Biochemist: What surface of the target does this binder cover?

Structural biologist: A largely helical patch on the AP complex sigma subunit from Prymnesiophyceae, where hydrophobic side chains lie among charged ones, with loops and strands alongside. All the structures are models, and any gain, loss or preservation of binding is judged by computation, not measurement.

Biochemist: The target's sequence is: MILAISIINNFGKCRFIKLYREHMAEQQQQIVVKELFSTLNTRPDGVCNFIDASKWFGKGARIVYRQYATLYFIFAIDASESELGILDLIQVMVEALDRNFKNVCELDIIFNVEQVHWVVDEMVVGGMVAETNMNDILDAVESQARLARQEQGIGNGGVGAQGQPPSF

The starting design, an 81-residue minibinder, is: GPTRTIRLTIRARVRKPDGTIIVVEADLEFVVNDDTRRISPTENGARHVEVNGERYPIVDATFFDEDGNEVDITDFLPEPQ

A model of the two together, with the target as the first chain:
């Protein structure tokens, strides 16, 4: 089971977090992110991308991560998940974001966190891998974006003519 | 809900059509919605910086407040409840 997914910049600022097992108060999430980043930032180059996560997520939990430019893409997993399978899943997630945003950067995530949720929610449902086909992921995200623009344009005088992705 | 505007200086790396990276500085405005805890640019396409009438995509950016201190853009959001 996937326990959590996060995106953290190279200064330890959380840009995305989703929890699948148990709810965690936002203040506790900030503590976990801070401690995790402290661990990531001190790792030598060439070490494996796996970290014991038992202190945050319980016995047998692990962190699997990859860095792309200024961003860490981080999965917390239980003992049932394959670490190498999760590395491949991170690659799929990053590619989906990169294609969705046309060369993704940190600003795209900051200003469009809902679209990041749409990508992640197609890939992972209830902590289980649900979709890894790139075209199916991107088609679902585009359909969600189109629906969101229509909902902004529902009712007279809406902004539907500009078709912008929704803000919260 | 209540919104407020903040002004930040960005220092951005931008990609030119020939693939070279240049550093540019610009002043941008952002809308902060304290109720939704959202921050967004006031102008569509803050993903680009205009240089001599041509728009170049941002690769990355660093933000500075009006005193010239490096800040994180989310520092302007209210604390979570």
């Amino acid at each position: 089971m996937i326990l959590a997914i996060s995106i953290i910049n190279n200064f330890g600022k959380c840009r995305f977090i989703k929890l699948y097992r148990e709810h965690m108060a936002e203040q506790q999430q900030q503590i976990v992110v801070k401690e995790l980043f402290s661990t990531l930032n001190t790792r030598p180059d060439g070490v494996c991308n796996f970290i014991d996560a038992s202190k945050w997520f319980g016995k047998g939990a692990r962190i699997v991560y990859r860095q792309y430019a200024t961003l860490y893409f981080i999965f917390a997993i239980d003992a049932s998940e394959s670490e190498l399978g999760i590395l491949d899943l991170i690659q799929v997630m990053v590619e989906a974001l990169d294609r969705n945003f046309k060369n993704v950067c940190e600003l795209d995530i900051i200003f469009n966190v809902e679209q990041v949720h749409w990508v992640v929610d197609e890939m992972v449902v209830g902590g289980m891998v649900a979709e890894t086909n790139m075209n199916d992921i991107l088609d679902a995200v585009e359909s969600q974006a189109r629906l969101a623009r229509q909902e902004q344009g529902i009712g007279n005088g809406g902004v539907g003519a500009q078709g912008q992705p929704p803000s919260f | 809900g209540p919104t407020r505007t903040i002004r930040l200086t960005i220092r951005a790396r931008v990609r030119k059509p020939d693939g070279t990276i240049i550093v540019v500085e610009a002043d941008l405005e952002f809308v902060v919605n304290d109720d939704t805890r959202r921050i967004s640019p006031t102008e569509n396409g803050a993903r680009h910086v205009e240089v001599n009438g041509e728009r170049y995509p941002i690769v990355d950016a660093t933000f500075f407040d009006e005193d010239g201190n490096e800040v994180d853009i989310t520092d302007f959001l209210p604390e979570p409840q």

What happens when the binder takes R47N and F63I together?

Structural biologist: Predicted affinity falls. The binder's loop residue Arg47 forms a salt bridge with target Asp108, lies against Cys105 and hydrogen bonds to the Asn103 backbone. Shorter, neutral asparagine contacts only Asp108, with a hydrogen bond but no charge pairing. On a binder strand, Phe63 rests on target Leu107, which isoleucine only grazes. Binder Ile73 also loses target Phe111, and binder Asp72 comes near the like charge of target Glu106. Either mutation could be responsible, so the starting design remains the running best.

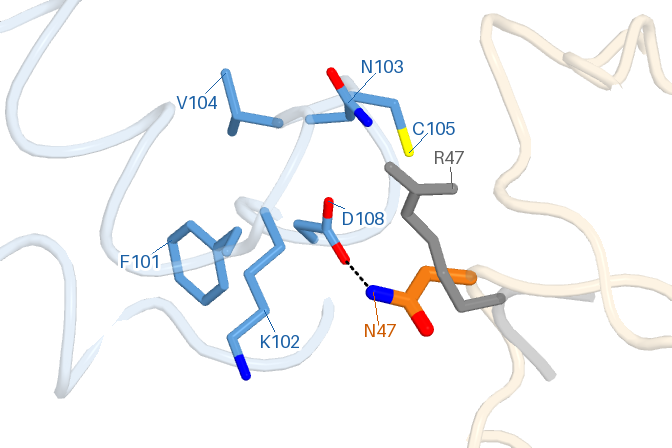
R47N near target Asn103, Cys105 and Asp108, with the old side chain gray, the new one orange and target residues blue. The close-ups each come from a single predicted structure, whose polar contacts are dashed; the description keeps to bonds found in a majority of the models.

Biochemist: What does F30Y do?

Structural biologist: It raises predicted affinity, and this mutant becomes the running best. Position 30 lies on a binder strand, and both rings pack against target Phe111. Tyrosine preserves the aromatic pairing and adds a hydroxyl, but no new hydrogen bond to the target appears, so the contacts don't explain the gain.

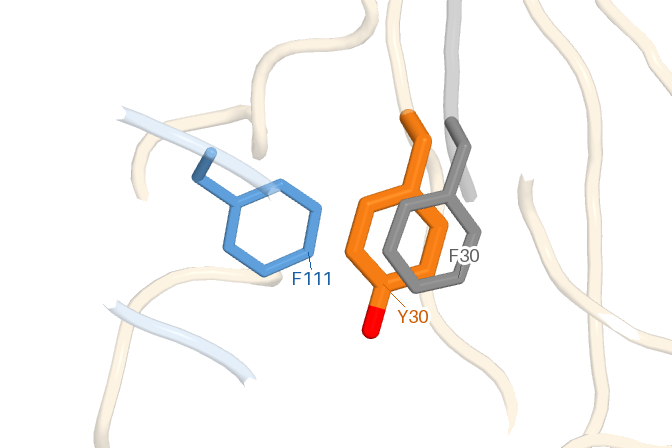
F30Y beside target Phe111.

Biochemist: And A61R with D72E?

Structural biologist: Predicted affinity falls sharply, so neither is kept. In the running best, the binder's strand residue Ala61 brushes target Leu107, while its loop residue Asp72 lies against target Lys13 and pairs with Arg15. The mutant cannot be placed reliably on the target. A bulky charge beside leucine might be disruptive, or the longer acid might fit poorly, but the two effects can't be separated.

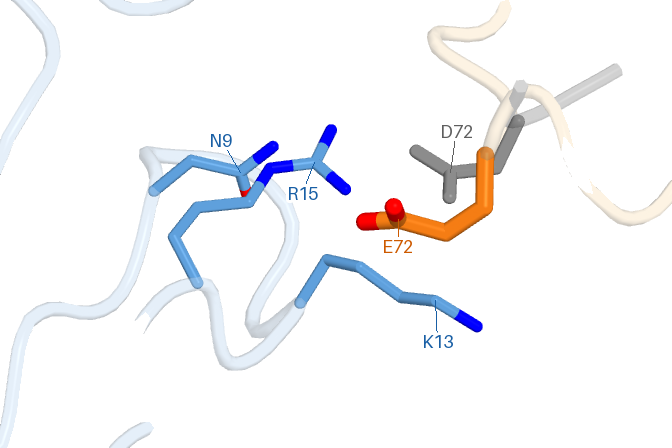
D72E overlaid on the earlier design's pose, near target Asn9, Lys13 and Arg15.

Biochemist: How does P41V fare?

Structural biologist: Proline stays, because predicted affinity drops. Both side chains meet target Phe111 from a binder strand, so no lost contact accounts for it. Proline's ring may fit more snugly or hold the backbone in a useful shape.

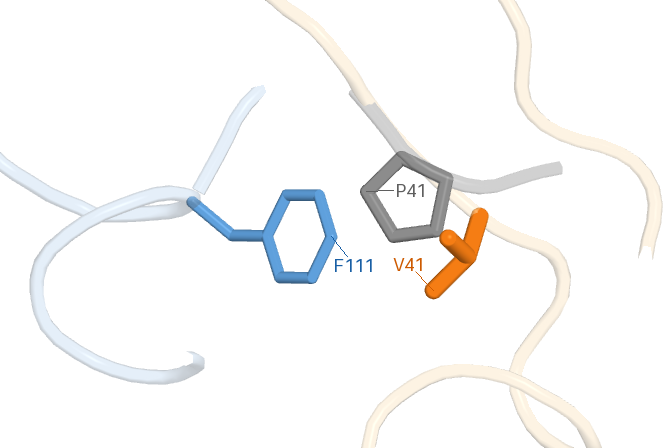
P41V beside target Phe111.

Biochemist: What about T36R and R47K together?

Structural biologist: Predicted affinity rises, and both join Tyr30 in the running best. In a binder loop, Thr36 has no lasting target contact, whereas arginine reaches Glu114 and forms a salt bridge. Binder Lys47 retains the Asp108 salt bridge and Asn103 backbone hydrogen bond, gives up Cys105 and adds a hydrogen bond to the target's Phe101 backbone. Positive groups suit these acids and backbone carbonyls, though this mutant alone can't divide the credit.

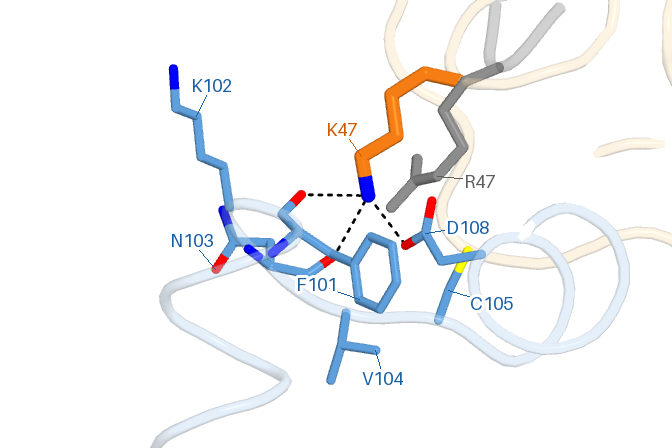
R47K near target Phe101, Asn103, Cys105 and Asp108.

Biochemist: What comes of A46V?

Structural biologist: A fall in predicted affinity, so alanine is retained. From its binder loop, Ala46 just skims target Leu107 and Phe111. Valine packs more fully against Phe111, but its branched side chain may crowd the neighbours or strain the loop. More hydrophobic contact doesn't guarantee a better design.

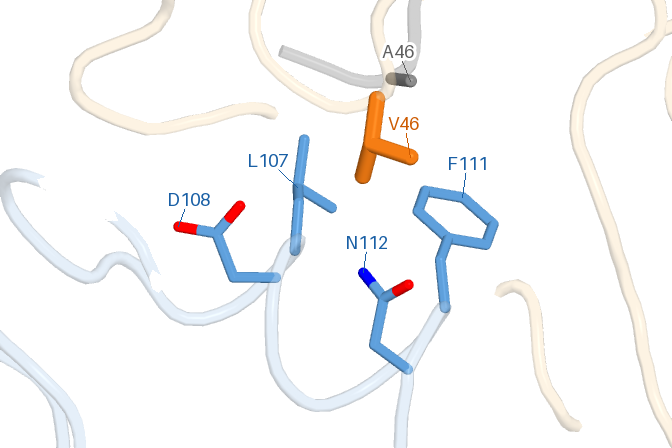
A46V near target Leu107 and Phe111.

Biochemist: Suppose the binder carries E43D and N44G?

Structural biologist: Predicted affinity goes down, and the pair is dropped. Neither loop position holds a steady contact with the target, before or after. Binder Lys47 even gains a hydrogen bond to the target's Lys102 backbone, so the contacts leave the loss unexplained.

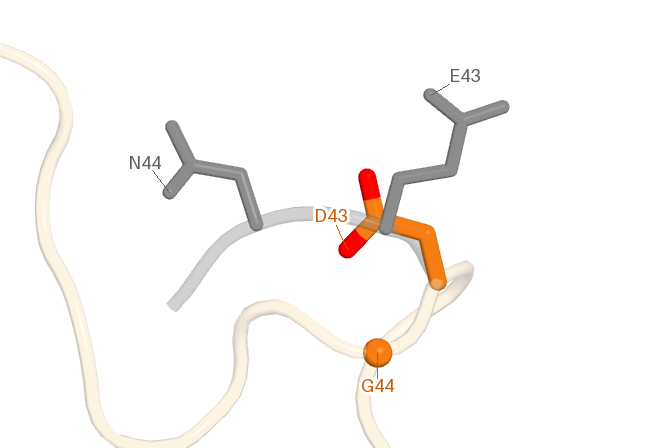
E43D and N44G, with no target residue close enough to draw.

Biochemist: What does R38M do?

Structural biologist: It lowers predicted affinity, and arginine stays. In the running best, Arg38 extends from a binder strand, lies along target Val113 and Glu114, and forms a salt bridge with the latter. Methionine is long but uncharged and sustains none of this, suggesting that the charge holds the side chain in place.

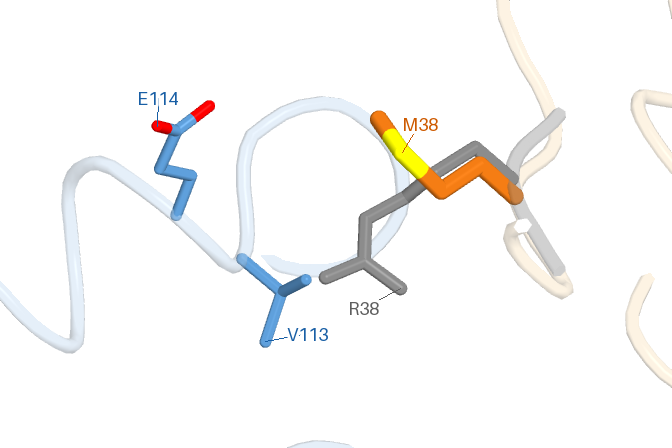
R38M beside target Val113 and Glu114.

Biochemist: And N44G by itself?

Structural biologist: Predicted affinity falls, so this mutation is unfavourable even without E43D and is left out. Neither asparagine nor glycine engages the target, and binder Lys47 again picks up the target's Lys102 backbone. Glycine may make the loop too flexible, but that is an inference.

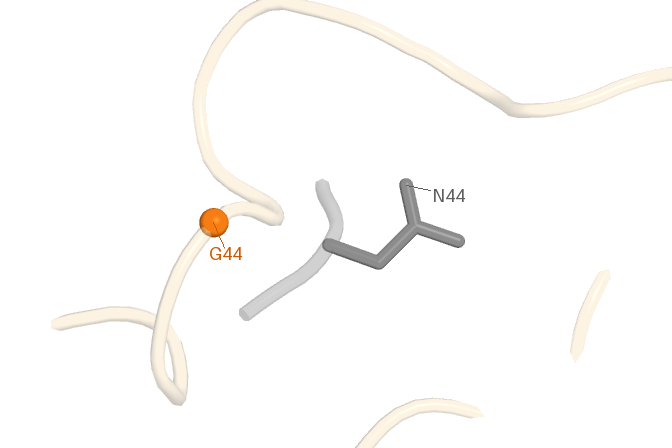
N44G with the old binder overlaid on the new pose and no target residue close enough to draw.

Biochemist: How about V49L?

Structural biologist: Predicted affinity is essentially unchanged, and the running best keeps valine. Neither side chain makes a persistent target contact from this binder strand, which fits a conservative swap having little effect.

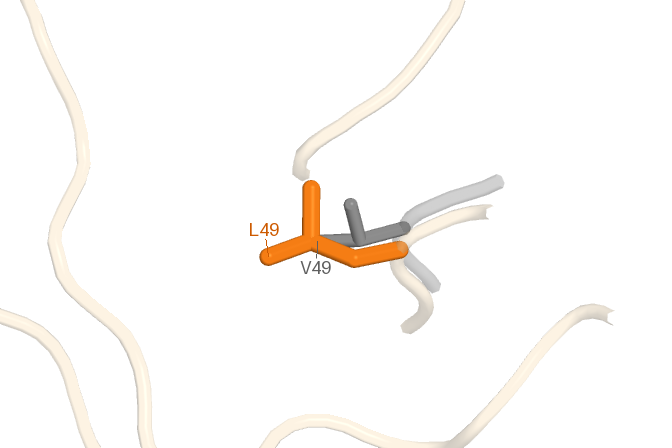
V49L, with no target residue near enough to show.

Biochemist: What happens with I73H?

Structural biologist: Predicted affinity falls steeply, and isoleucine is kept. The binder's loop residue Ile73 nestles against target Ile110 and Phe111. Histidine keeps Ile110 and hydrogen bonds to Arg15, but loses Phe111. Elsewhere, binder Asp75 loses its salt bridge to target Lys13, while binder Lys47 gains the Lys102 backbone. The new hydrogen bonds apparently can't replace the hydrophobic fit and charge pair.

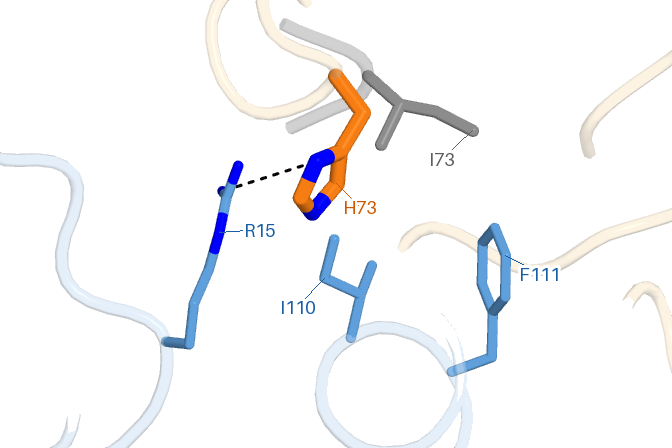
I73H among target Arg15, Ile110 and Phe111.

Biochemist: And R37M?

Structural biologist: The mutant is set aside, as predicted affinity declines. The binder's strand residue Arg37 pairs with target Glu26 in the starting design, but has no steady target contact in the running best, and methionine has none either. A looser electrostatic attraction may be lost, though direct contacts don't explain the result.

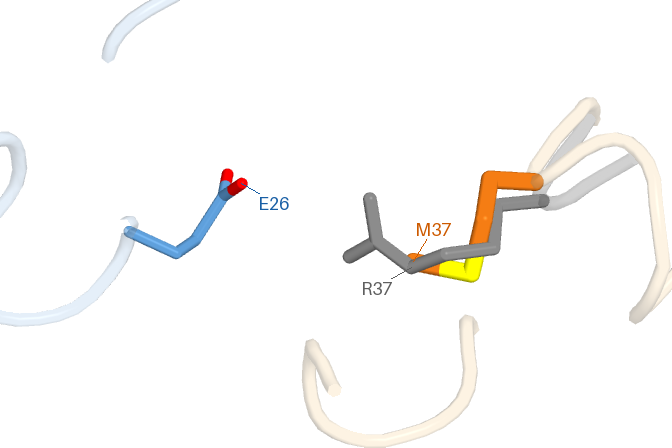
R37M near target Glu26.

Biochemist: What if R38M and A46V are combined?

Structural biologist: Predicted affinity falls a long way, further than with either alone, and neither is carried forward. Binder Met38 loses arginine's salt bridge and packing, hardly reaching target Glu114. Binder Val46 only skims target Leu107 and Phe111, as alanine does, and the binder shifts position. Losing an anchor while adding bulk may unseat it.

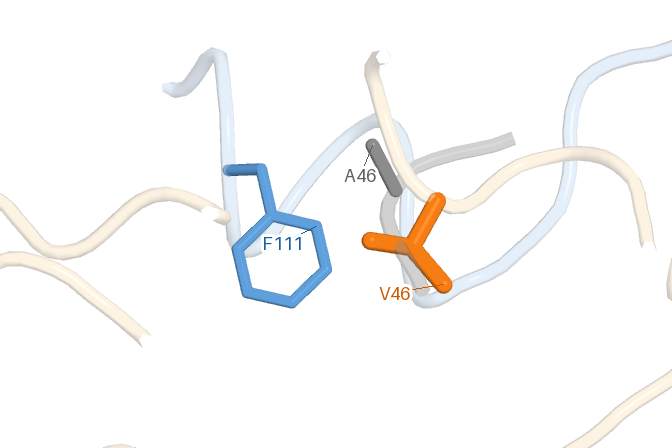
A46V beside target Phe111 in the double mutant.

Biochemist: What is the outcome for Y30R with I39L?

Structural biologist: A large fall in predicted affinity, leaving the running best as it is. Beforehand, binder Tyr30 packs against target Phe111, which Ile39 lightly touches from another binder strand. The mutant has no trustworthy docked arrangement. Trading an aromatic ring for a charge is a plausible cause, but leucine's different branching could also matter.

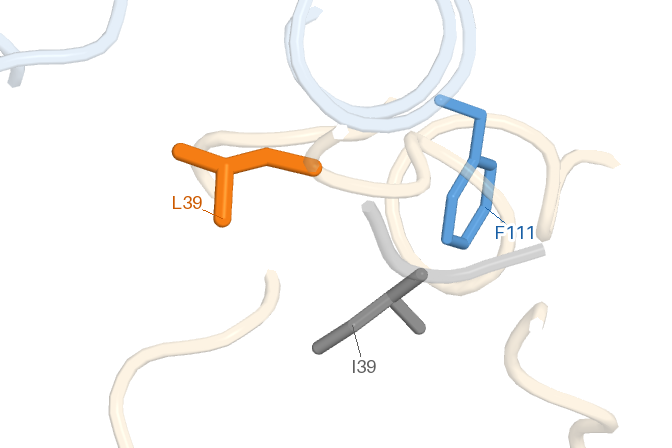
I39L overlaid on the earlier design's pose beside target Phe111.

Biochemist: And K47R?

Structural biologist: Predicted affinity falls, so lysine stays. Arginine keeps the target's Asp108 and Asn103 and regains Cys105, but loses the hydrogen bond to the Phe101 backbone. With binder Arg36 present in both designs, this isolates an advantage for lysine, perhaps because its compact amino group fits better among the backbone carbonyls.

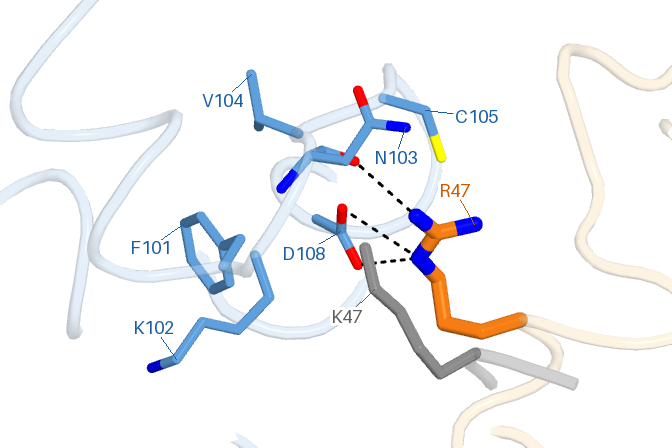
K47R near target Phe101, Asn103, Cys105 and Asp108.

Biochemist: Which design is best overall?

Structural biologist: The one carrying F30Y, T36R and R47K. Its predicted affinity is far above the starting design's, and its interface is modelled with confidence.

Its sequence is: GPTRTIRLTIRARVRKPDGTIIVVEADLEYVVNDDRRRISPTENGAKHVEVNGERYPIVDATFFDEDGNEVDITDFLPEPQ

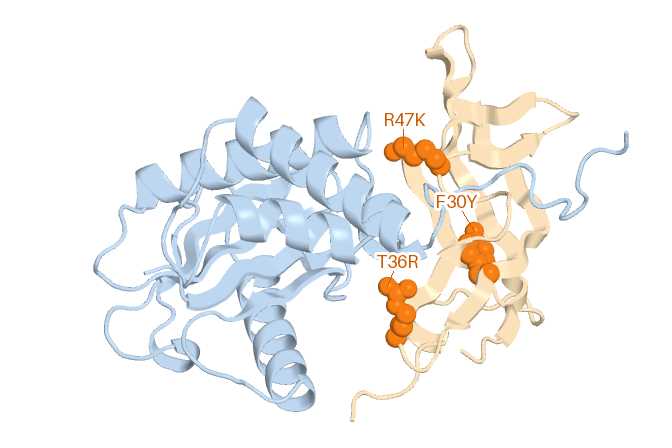
The final complex, with the target pale blue, the binder pale orange and side chains that differ from the start as orange spheres.

Biochemist: So what does this target want from a binder?

Structural biologist: The predictions favour close-fitting hydrophobic and aromatic side chains over the target's Leu107, Ile110 and Phe111. Binder Tyr30, Pro41 and Ile73 meet Phe111, with Ile73 also covering Ile110, while Ile58 and Phe63 rest on Leu107.

Around that centre, they favour complementary charges. Binder Lys47 serves target Asp108 and the nearby backbone, and binder Arg38 pairs with Glu114, as does Arg36, whose own contribution is never isolated. Binder Asp72 and Asp75 pair with target Arg15 and Lys13, respectively. Binder Thr74 also hydrogen bonds to Arg15, and Pro80 lies against target Glu26.

They argue against histidine at binder position 73, valine at 41 or 46, and methionine in place of Arg38. Even without steady target contacts, binder Arg37 and Asn44 are preferred to methionine and glycine, so an apparently idle residue is not necessarily free to change.